The target is the protein O-mannosyl-transferase TMTC2-like from Clupeocephala, possibly a single domain of it: MAQKAAELDSSESDVLFSAAHMLRQASLNEAVERYYGKAADLRPDHPAALMNLGVILHLNGKLKEAESNYLRVLQLKPDLITQSNLHKLWNVMQKQGLRASGT

The starting binder is a nanobody (VHH) of 124 residues: QLQLVESGGGLVQAGGSLRLSCTASGRTDAMGWFRQGPGKEREFVASISRSGRRTYYADSVKGRFTISRDNAKNTLYLQMNSLKSEDTAVYYCAKGGLDLPEGLLGDGFLYDVWGKGTRVTVSS

Structure prediction before any mutation:
């Protein structure tokens, strides 16, 4: 059902967000990430699409990709949710050796 | 480890009101309320971002339920008005692993700590 909805309206970000929501409830992490990625591709300068994808990437452990999305959001507008999550992301990256202290 | 404790459940007549509380043992990011009715799967009710500025509601409760939070007290609230028999359920408090934008606030998968629930019974 969620995948069928995405097929019917692949050009519309709102339908793709709805399809990703349904797939998230089924715990299909890779499928959820793919549908949010398509939504961001359709609207590449849409802060909400970038924020949603960034959070999904972050939770899936794709830390560098999540960072890129969060930084792009902040280039487009100030956002306290994104800033808070980016700080948490940087702390995780530092503990994993993906970011130097103080960077 | 962080714990969530719900309170405020009980028996109430249809059309009545009830206020649920959920106290966290520490600071939290996004938070939400979910419920599981008899013989049903757990479903989303309402959620709120860390700051409280963004909220999201299931269609079945919009206009009747209000989610809020008091971060100084680490407490999440659900004000339930115009209660119906179909609102009968165990209500669970949950917190997200991250703060969540509006488009993700309704996603139960993103909530990583759950309370044990408080029972609400709405009699006709």
């Amino acid at each position: 059902m969620a995948q069928k909805a995405a097929e019917l309206d692949s050009s519309e970000s709102d339908v793709l967000f709805s399809a990703a929501h349904m797939l998230r409830q089924a715990s299909l992490n890779e499928a959820v990430e793919r549908y949010y990625g398509k939504a961001a591709d359709l609207r590449p300068d849409h802060p909400a699409a970038l924020m949603n994808l960034g959070v999904i990437l972050h939770l899936n452990g794709k830390l560098k990709e999540a960072e890129s999305n969060y930084l792009r959001v902040l280039q487009l507008k100030p956002d306290l949710i994104t800033q808070s999550n980016l700080h948490k992301l940087w702390n995780v990256m530092q503990k994993q050796g993906l970011r130097a202290s103080g960077t | 480890q962080l714990q969530l404790v719900e309170s405020g459940g009980g028996l109430v007549q249809a059309g009545g009101s009830l206020r649920l509380s959920c106290t966290a043992s520490g600071r939290t990011d996004a938070m939400g309320w979910f419920r599981q009715g008899p013989g049903k799967e757990r479903e989303f009710v309402a959620s709120i971002s860390r700051s409280g500025r963004r909220t999201y509601y299931a269609d079945s409760v919009k206009g009747r339920f209000t989610i809020s939070r008091d971060n100084a007290k680490n407490t999440l609230y659900l004000q339930m008005n115009s209660l119906k028999s179909e609102d009968t359920a165990v209500y669970y408090c949950a917190k997200g692993g991250l703060d969540l934008p509006e488009g993700l606030l309704g996603d139960g998968f993103l909530y990583d700590v759950w309370g044990k629930g408080t029972r609400v019974t709405v009699s006709s």

The site is a largely helical surface. Binder L104 lies against target Y36, N52, V55 and I56, and binder L98 against target H58, L59 and N85. Binder D99 rests on target I81 and makes a backbone hydrogen bond to N85. Binder P101 and L110 add nonpolar contacts, while D29 and R54 form salt bridges with target K88 and D79, respectively.

Numbering runs sequentially along each chain and follows no antibody scheme. All structures and binding effects here come from calculation, not experiment. Mutations are always in the binder, and each candidate is made from, and compared with, the best design so far, called the incumbent.

Binder D29 forms a salt bridge with target K88. What does D29S do?

Prediction: The calculation disfavors it, and the starting design stays. No reliable bound pose emerges. Serine is uncharged, so losing the attraction to the lysine is the likely cost.

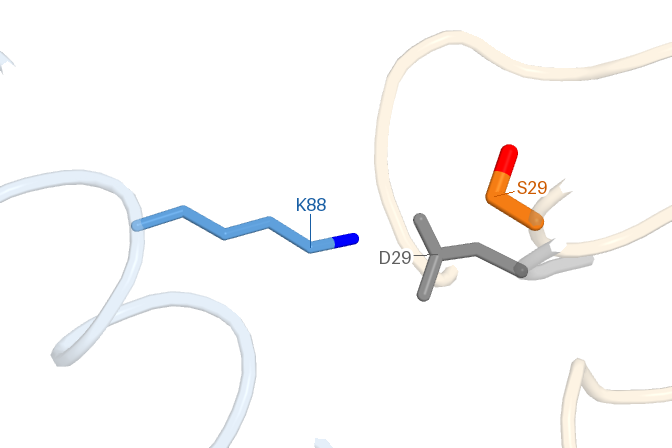
D29S beside target K88, with the old side chain gray, the new one orange and target residues blue. In every panel, a dashed line is a polar contact in that particular model; the text goes by what most predictions agree on, which may be fewer bonds.

Binder P101 sits against target M51 and V55, L105 has no consistent partner, and D107 grazes target Y36. How does P101G/L105F/D107L fare?

Prediction: Predicted binding is reduced, and the candidate cannot be placed with confidence. Trading proline for glycine may loosen the loop, but the mutations arrive together and none can be singled out.

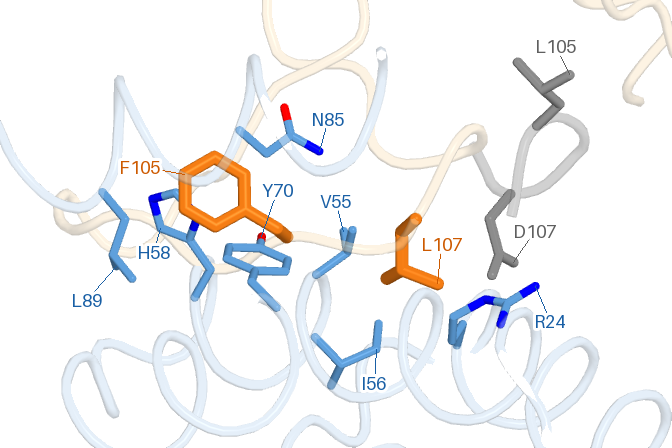
D107L and L105F laid onto the earlier pose, near target residues including V55, I56 and H58.

Binder R50 only brushes target S84. What follows from R50T?

Prediction: Predicted binding is essentially unchanged, so the incumbent keeps R50. The threonine makes a hydrogen bond to target K88. Such a bond may bring little net gain because both partners could otherwise bond to water.

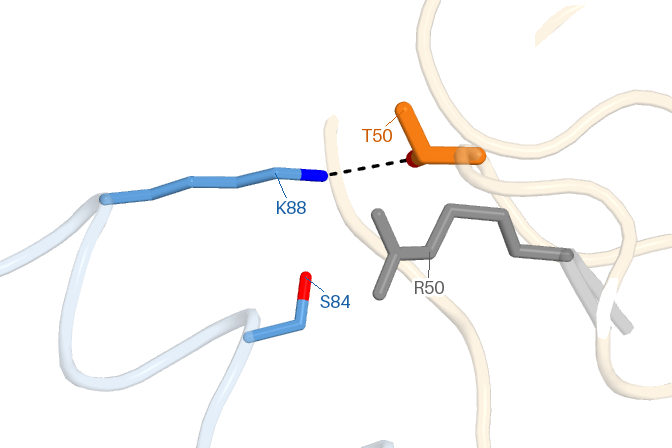
R50T with target S84 and K88.

Binder L104 nestles among target Y36, N52, V55 and I56. What is the effect of L104A?

Prediction: This candidate is disfavored by the calculation and has no well-defined pose. Alanine's methyl group probably cannot fill the space that leucine occupies between these residues.

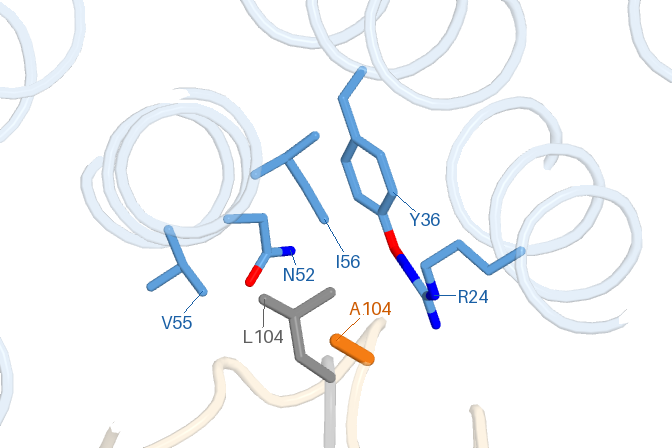
L104A laid onto the earlier pose, with target Y36, N52, V55 and I56.

Binder G97 makes glancing contact with target K88. How does G97P compare?

Prediction: Predicted binding is improved, and the G97P candidate becomes the incumbent. The proline touches target L59 and K88 only lightly. With so little new contact, the benefit may come from its ring restricting the backbone next to binder L98.

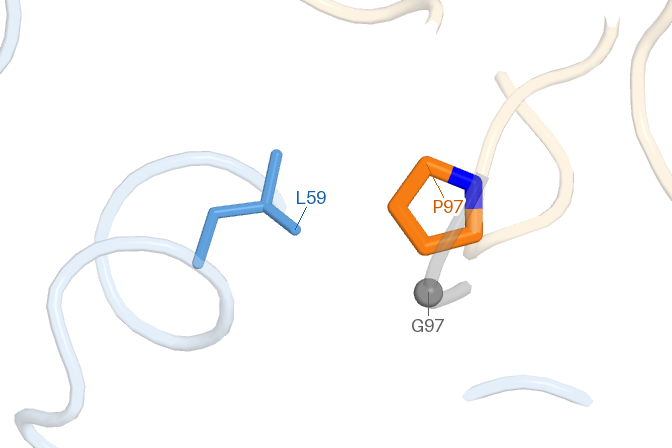
G97P beside target L59.

In this incumbent, binder L110 just reaches target I56 and L59. What happens with L110W?

Prediction: The calculation favors it, and W110 is carried forward with P97. Tryptophan packs against target V32, I56 and L59, although binder F109 loses its contact with I56. The broad ring plausibly covers more of this hydrophobic patch than leucine does.

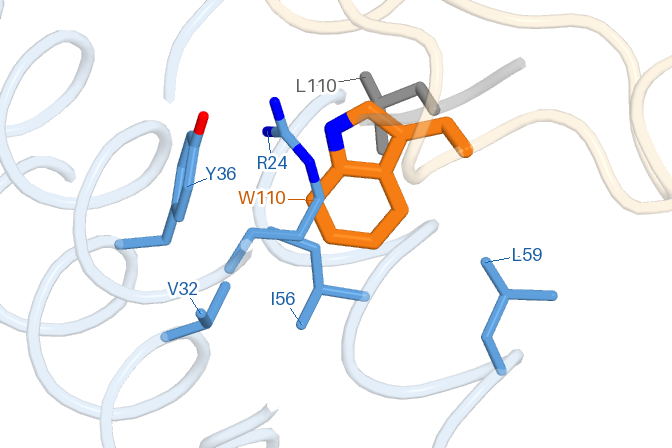
L110W with target residues including V32, I56 and L59.

Binder D107 now has no lasting contact with the target. What does D107L do by itself?

Prediction: Predicted binding stays about level, and the mutation is not adopted. L107 settles on target V32, while binder W110 trades V32 for target N29. Binder R50 gains a hydrogen bond to target S84, and binder G103 a backbone hydrogen bond to target Y36, but binder P101 leaves target N52. The gains and losses may simply cancel.

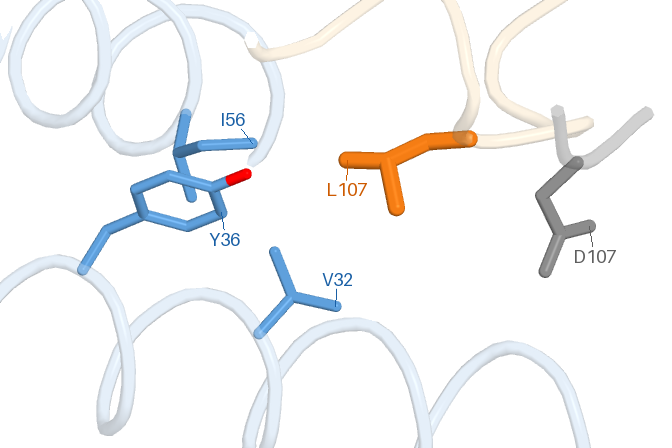
D107L with target V32, Y36 and I56, the old binder laid onto the new pose.

In the incumbent, binder P97 rests against target L59. How is P97I received?

Prediction: It is strongly disfavored by the calculation, which finds no dependable pose. Isoleucine is also nonpolar, so the result suggests that proline's value lies in its compact shape or its backbone constraint.

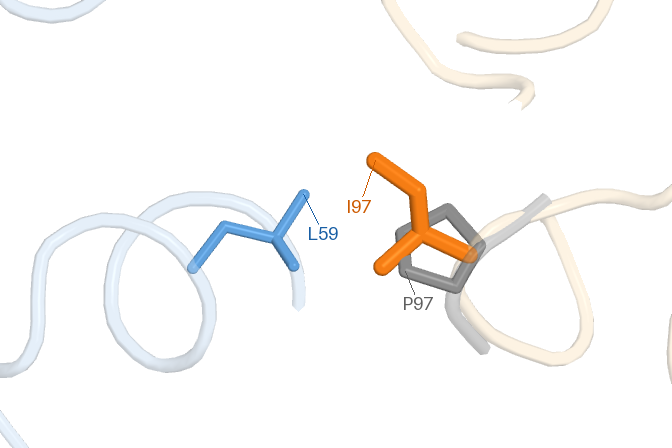
P97I beside target L59.

Binder L98 is surrounded by target H58, L59, N85 and K88. What comes of L98F?

Prediction: Predicted binding is greatly reduced, and the binder's placement becomes uncertain. A rigid aromatic ring is probably too large, or too flat, for a space that accommodates leucine.

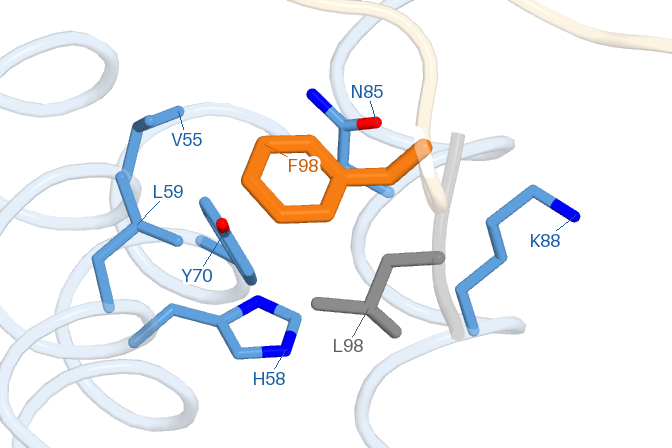
L98F among target residues including H58, L59, N85 and K88.

Binder R54 now only skims target D79, D107 has no steady partner, and W110 covers target V32, I56 and L59. Where does R54S/D107L/W110L rank?

Prediction: The combination is favored by the calculation and becomes the incumbent, retaining P97. L107 packs against target Y36, S54 grazes target I81, and the restored L110 lightly touches target I56 and L59. Binder P97 loses its packing against target L59, as does P101 against target N52 and V55.

Leucine should suit a tyrosine ring better than aspartate does, yet D107L alone made no clear difference. Perhaps it helps only with the smaller residue at 110, or perhaps R54S contributes. The contacts do not settle which.

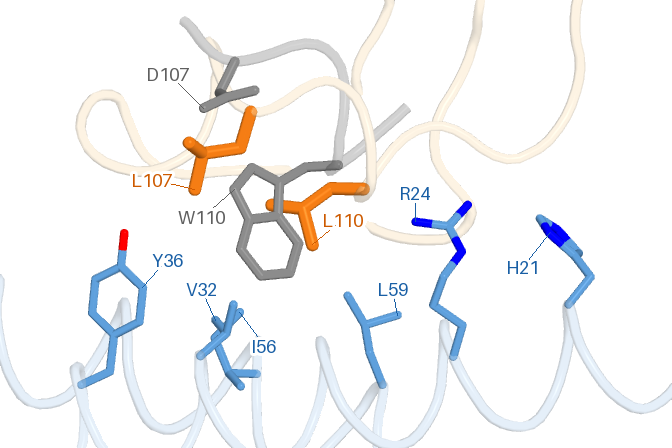
W110L and D107L with target residues including V32, Y36, I56 and L59.

Binder L104 still lies against target Y36, N52, V55 and I56. What does L104H bring?

Prediction: There is a large reduction in predicted binding. The pose shifts, and histidine packs against and hydrogen-bonds to target N52 while losing leucine's other partners. Binder P101 and F109 pick up target V55 and I56, respectively. These gains apparently cannot offset putting a polar ring on a mostly nonpolar patch.

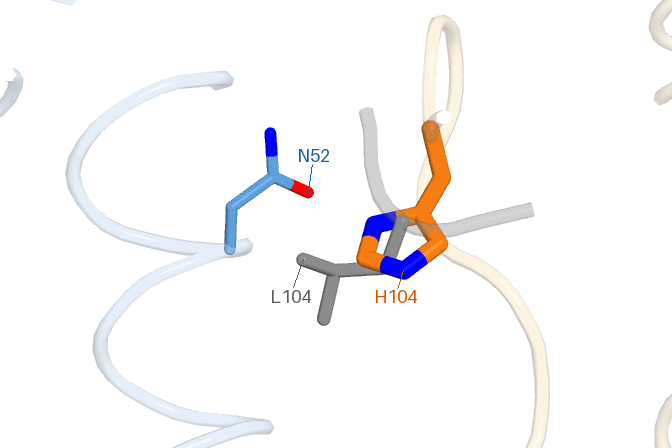
L104H with target N52, the old binder laid onto the new pose.

Binder R53 brushes target L80, P101 leans on target M51, and E102 has no regular contact. How does R53G/P101G/E102G perform?

Prediction: Predicted binding is reduced, so the incumbent stands. G101 only grazes target M51 and I81, and the other new glycines make no steady contact. Lost proline packing and a more flexible backbone are both plausible causes.

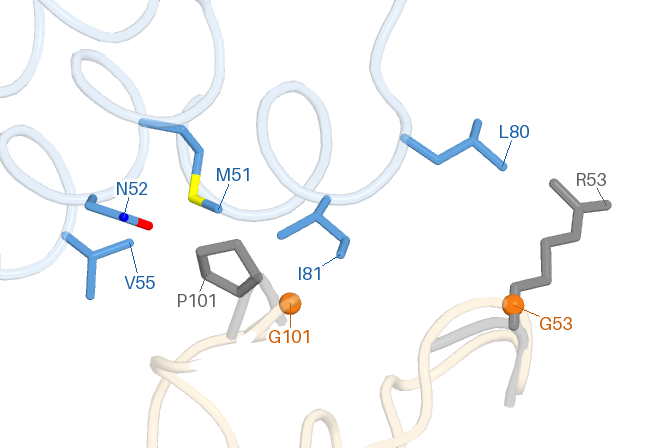
P101G and R53G with target residues including M51, L80 and I81.

Binder D29 pairs with target K88, P97 lightly touches target L59 and K88, and L107 sits on target Y36. What is the result of D29P/P97A/L107F?

Prediction: The calculation heavily disfavors it. P29 and A97 have no stable partners, and in a shifted pose F107 lies against target M51 and I81, with a backbone hydrogen bond to N52. Target N85 loses both its packing with binder L98 and its backbone hydrogen bond with D99. The new arrangement seems a poor exchange for these contacts and the salt bridge, though the responsible mutation is unclear.

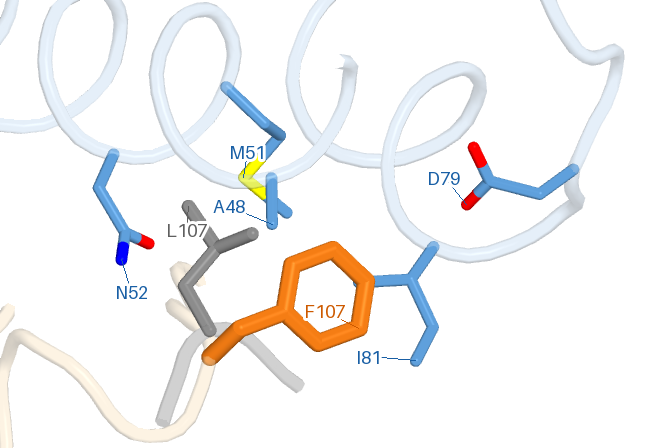
L107F near target M51, N52 and I81, the old binder laid onto the new pose.

Binder L98 contacts target H58, L59 and N85, E102 has no steady partner, and L107 meets target Y36. What about L98S/E102V/L107N?

Prediction: Predicted binding is sharply reduced, with no trustworthy pose. Replacing interface leucines with small polar residues probably strips away hydrophobic packing, but each mutation's share is unknown.

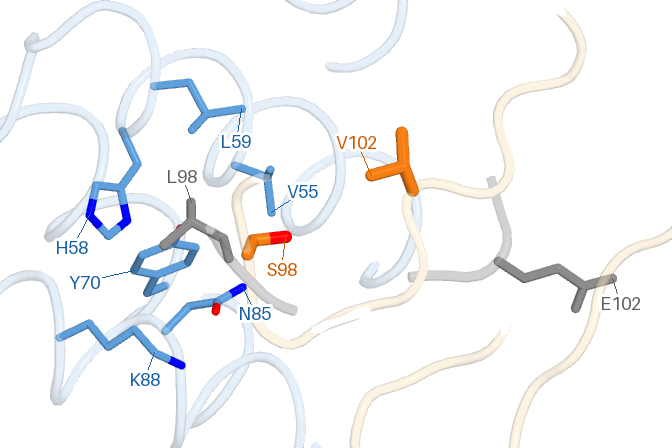
L98S and E102V laid onto the earlier pose, with target residues including H58, L59 and N85.

Binder S49 is in marginal contact with target I81. What does S49Y do?

Prediction: The calculation disfavors it by a wide margin and yields no convincing complex. Tyrosine is far larger than serine and may crowd either the target or the binder's own loops.

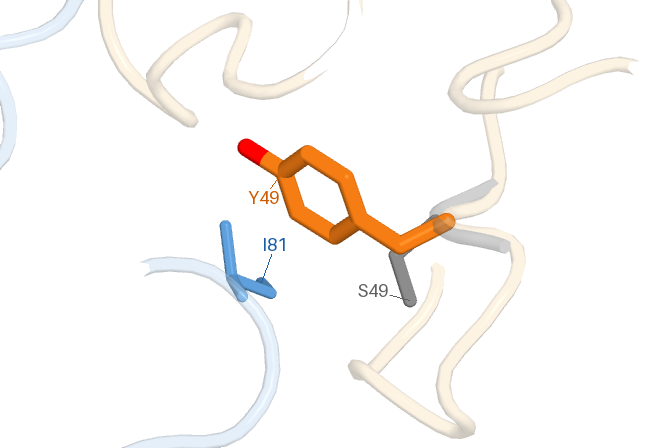
S49Y laid onto the earlier pose, beside target I81.

Binder L104 spans target Y36, N52, V55 and I56. How does its isomer fare in L104I?

Prediction: Predicted binding is much reduced. Isoleucine keeps target N52 and V55 but loses Y36 and I56, while binder F109 gains contact with target N29, I56 and L59. Isoleucine branches closer to the backbone, so together with the alanine and histidine results this suggests that the site needs leucine's shape as well as its hydrophobicity.

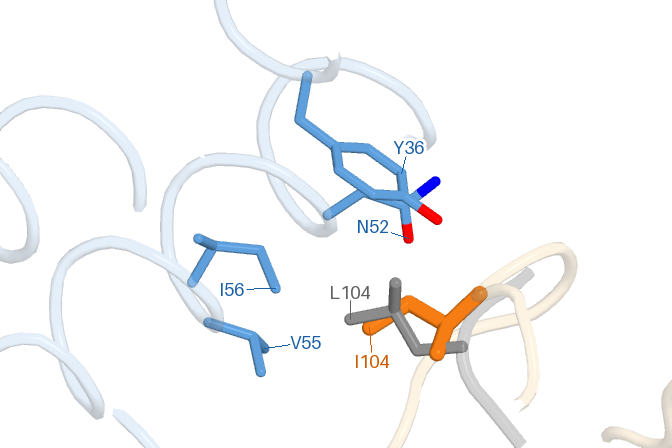
L104I with target Y36, N52, V55 and I56.

Binder R53 and S54 skim target L80 and I81, respectively, and F109 rests on target L28 and V32. What happens with R53E/S54T/F109Y?

Prediction: This set is strongly disfavored by the calculation. Y109 keeps the phenylalanine's partners and adds packing and a hydrogen bond with target N29, and binder P101 gains target V55. However, E53 and T54 make no lasting contact, and binder L98 loses target N85. That loss or the charge reversal at 53 may matter, but the contacts do not readily explain so large a drop.

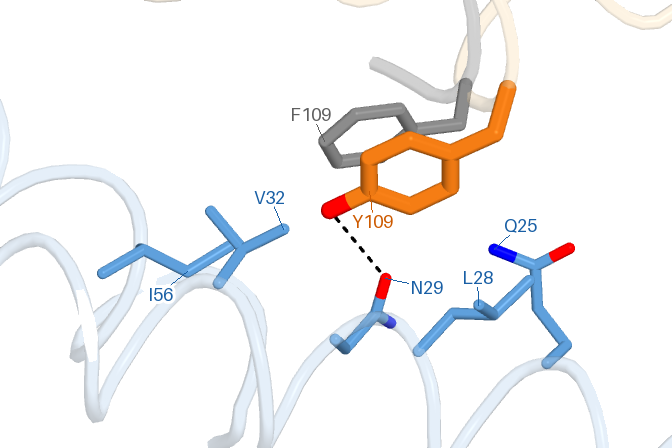
F109Y with target residues including L28, N29 and V32.

Binder R53 grazes target L80, P97 grazes target L59 and K88, and P101 lies on target M51. How does R53G/P97L/P101G compare?

Prediction: A steep reduction in predicted binding follows, and no pose can be assigned with confidence. Removing both prolines may leave the loop poorly organized, although their effects cannot be separated from that of R53G.

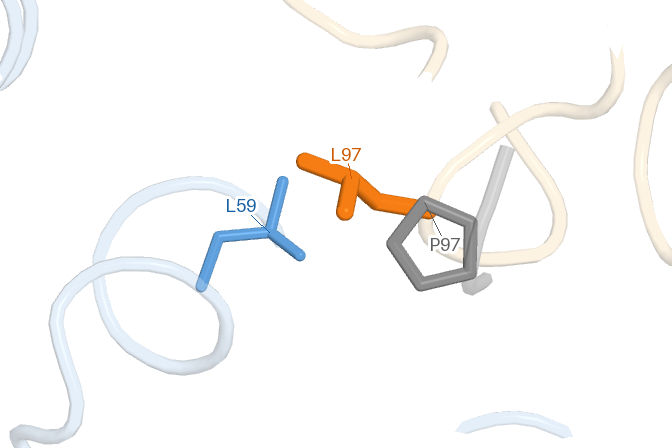
P97L laid onto the earlier pose, beside target L59.

With binder P101 against target M51, what does P101G do alone?

Prediction: Predicted binding is greatly reduced. Glycine makes only faint contact with target M51 and I81. New backbone hydrogen bonds, from binder P97 to target K88 and from binder G103 to target Y36, do not compensate. Proline probably supplies both packing and stiffness. The milder loss with R53G/P101G/E102G suggests that the cost depends on the surrounding sequence.

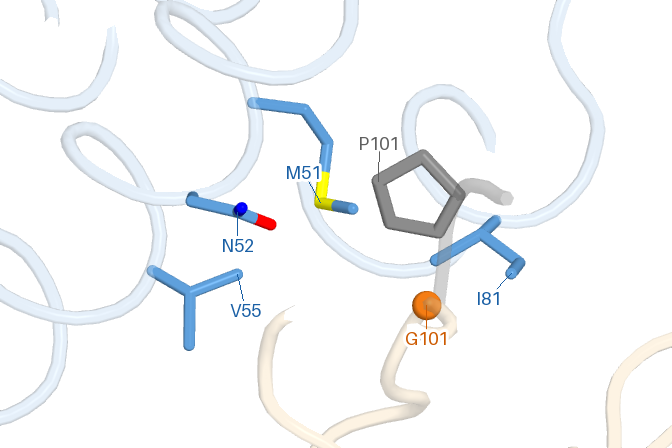
P101G with target M51, N52, V55 and I81.

The best design overall is the incumbent produced by R54S/D107L/W110L. It differs from the start by R54S/G97P/D107L, its modelled interface is confident, and its predicted binding is greatly improved over the starting design.

Its sequence is: QLQLVESGGGLVQAGGSLRLSCTASGRTDAMGWFRQGPGKEREFVASISRSGRSTYYADSVKGRFTISRDNAKNTLYLQMNSLKSEDTAVYYCAKGPLDLPEGLLGLGFLYDVWGKGTRVTVSS

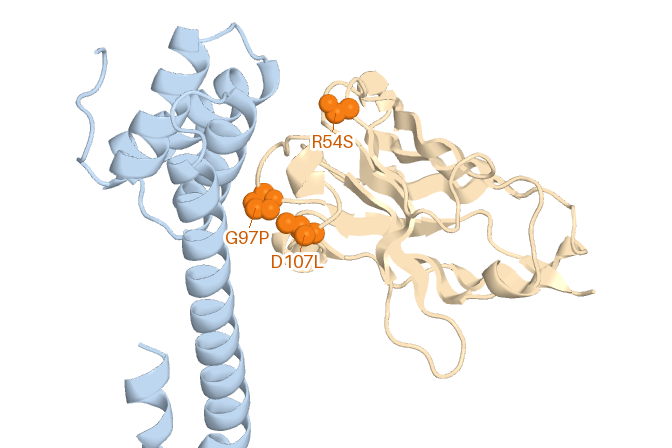
The final complex, with the target pale blue, the binder pale orange and the side chains of R54S/G97P/D107L as orange spheres.

For this target, the predictions favor a binder loop that presents closely fitting leucines to the helices. Binder L104 serves target Y36, N52, V55 and I56, where alanine, histidine and isoleucine all fall short. Binder L98 serves target H58, L59 and N85, where phenylalanine is strongly disfavored. Prolines are preferred at binder positions 97 and 101, probably to hold the loop's shape, with P101 also covering target M51. Aspartate is favored over serine at binder position 29, opposite target K88.

The preferred model also keeps binder D99 against target I81 and N85, and sets nonpolar L107 on target Y36 and F109 on target L28 and V32, though no single mutation establishes a benefit for these. Tryptophan at binder position 110 is favored in one setting, but the best design has leucine there. The predictions argue against added bulk at binder positions 49 and 98, against replacing either proline, and against giving up well-fitted hydrophobic packing for an extra hydrogen bond.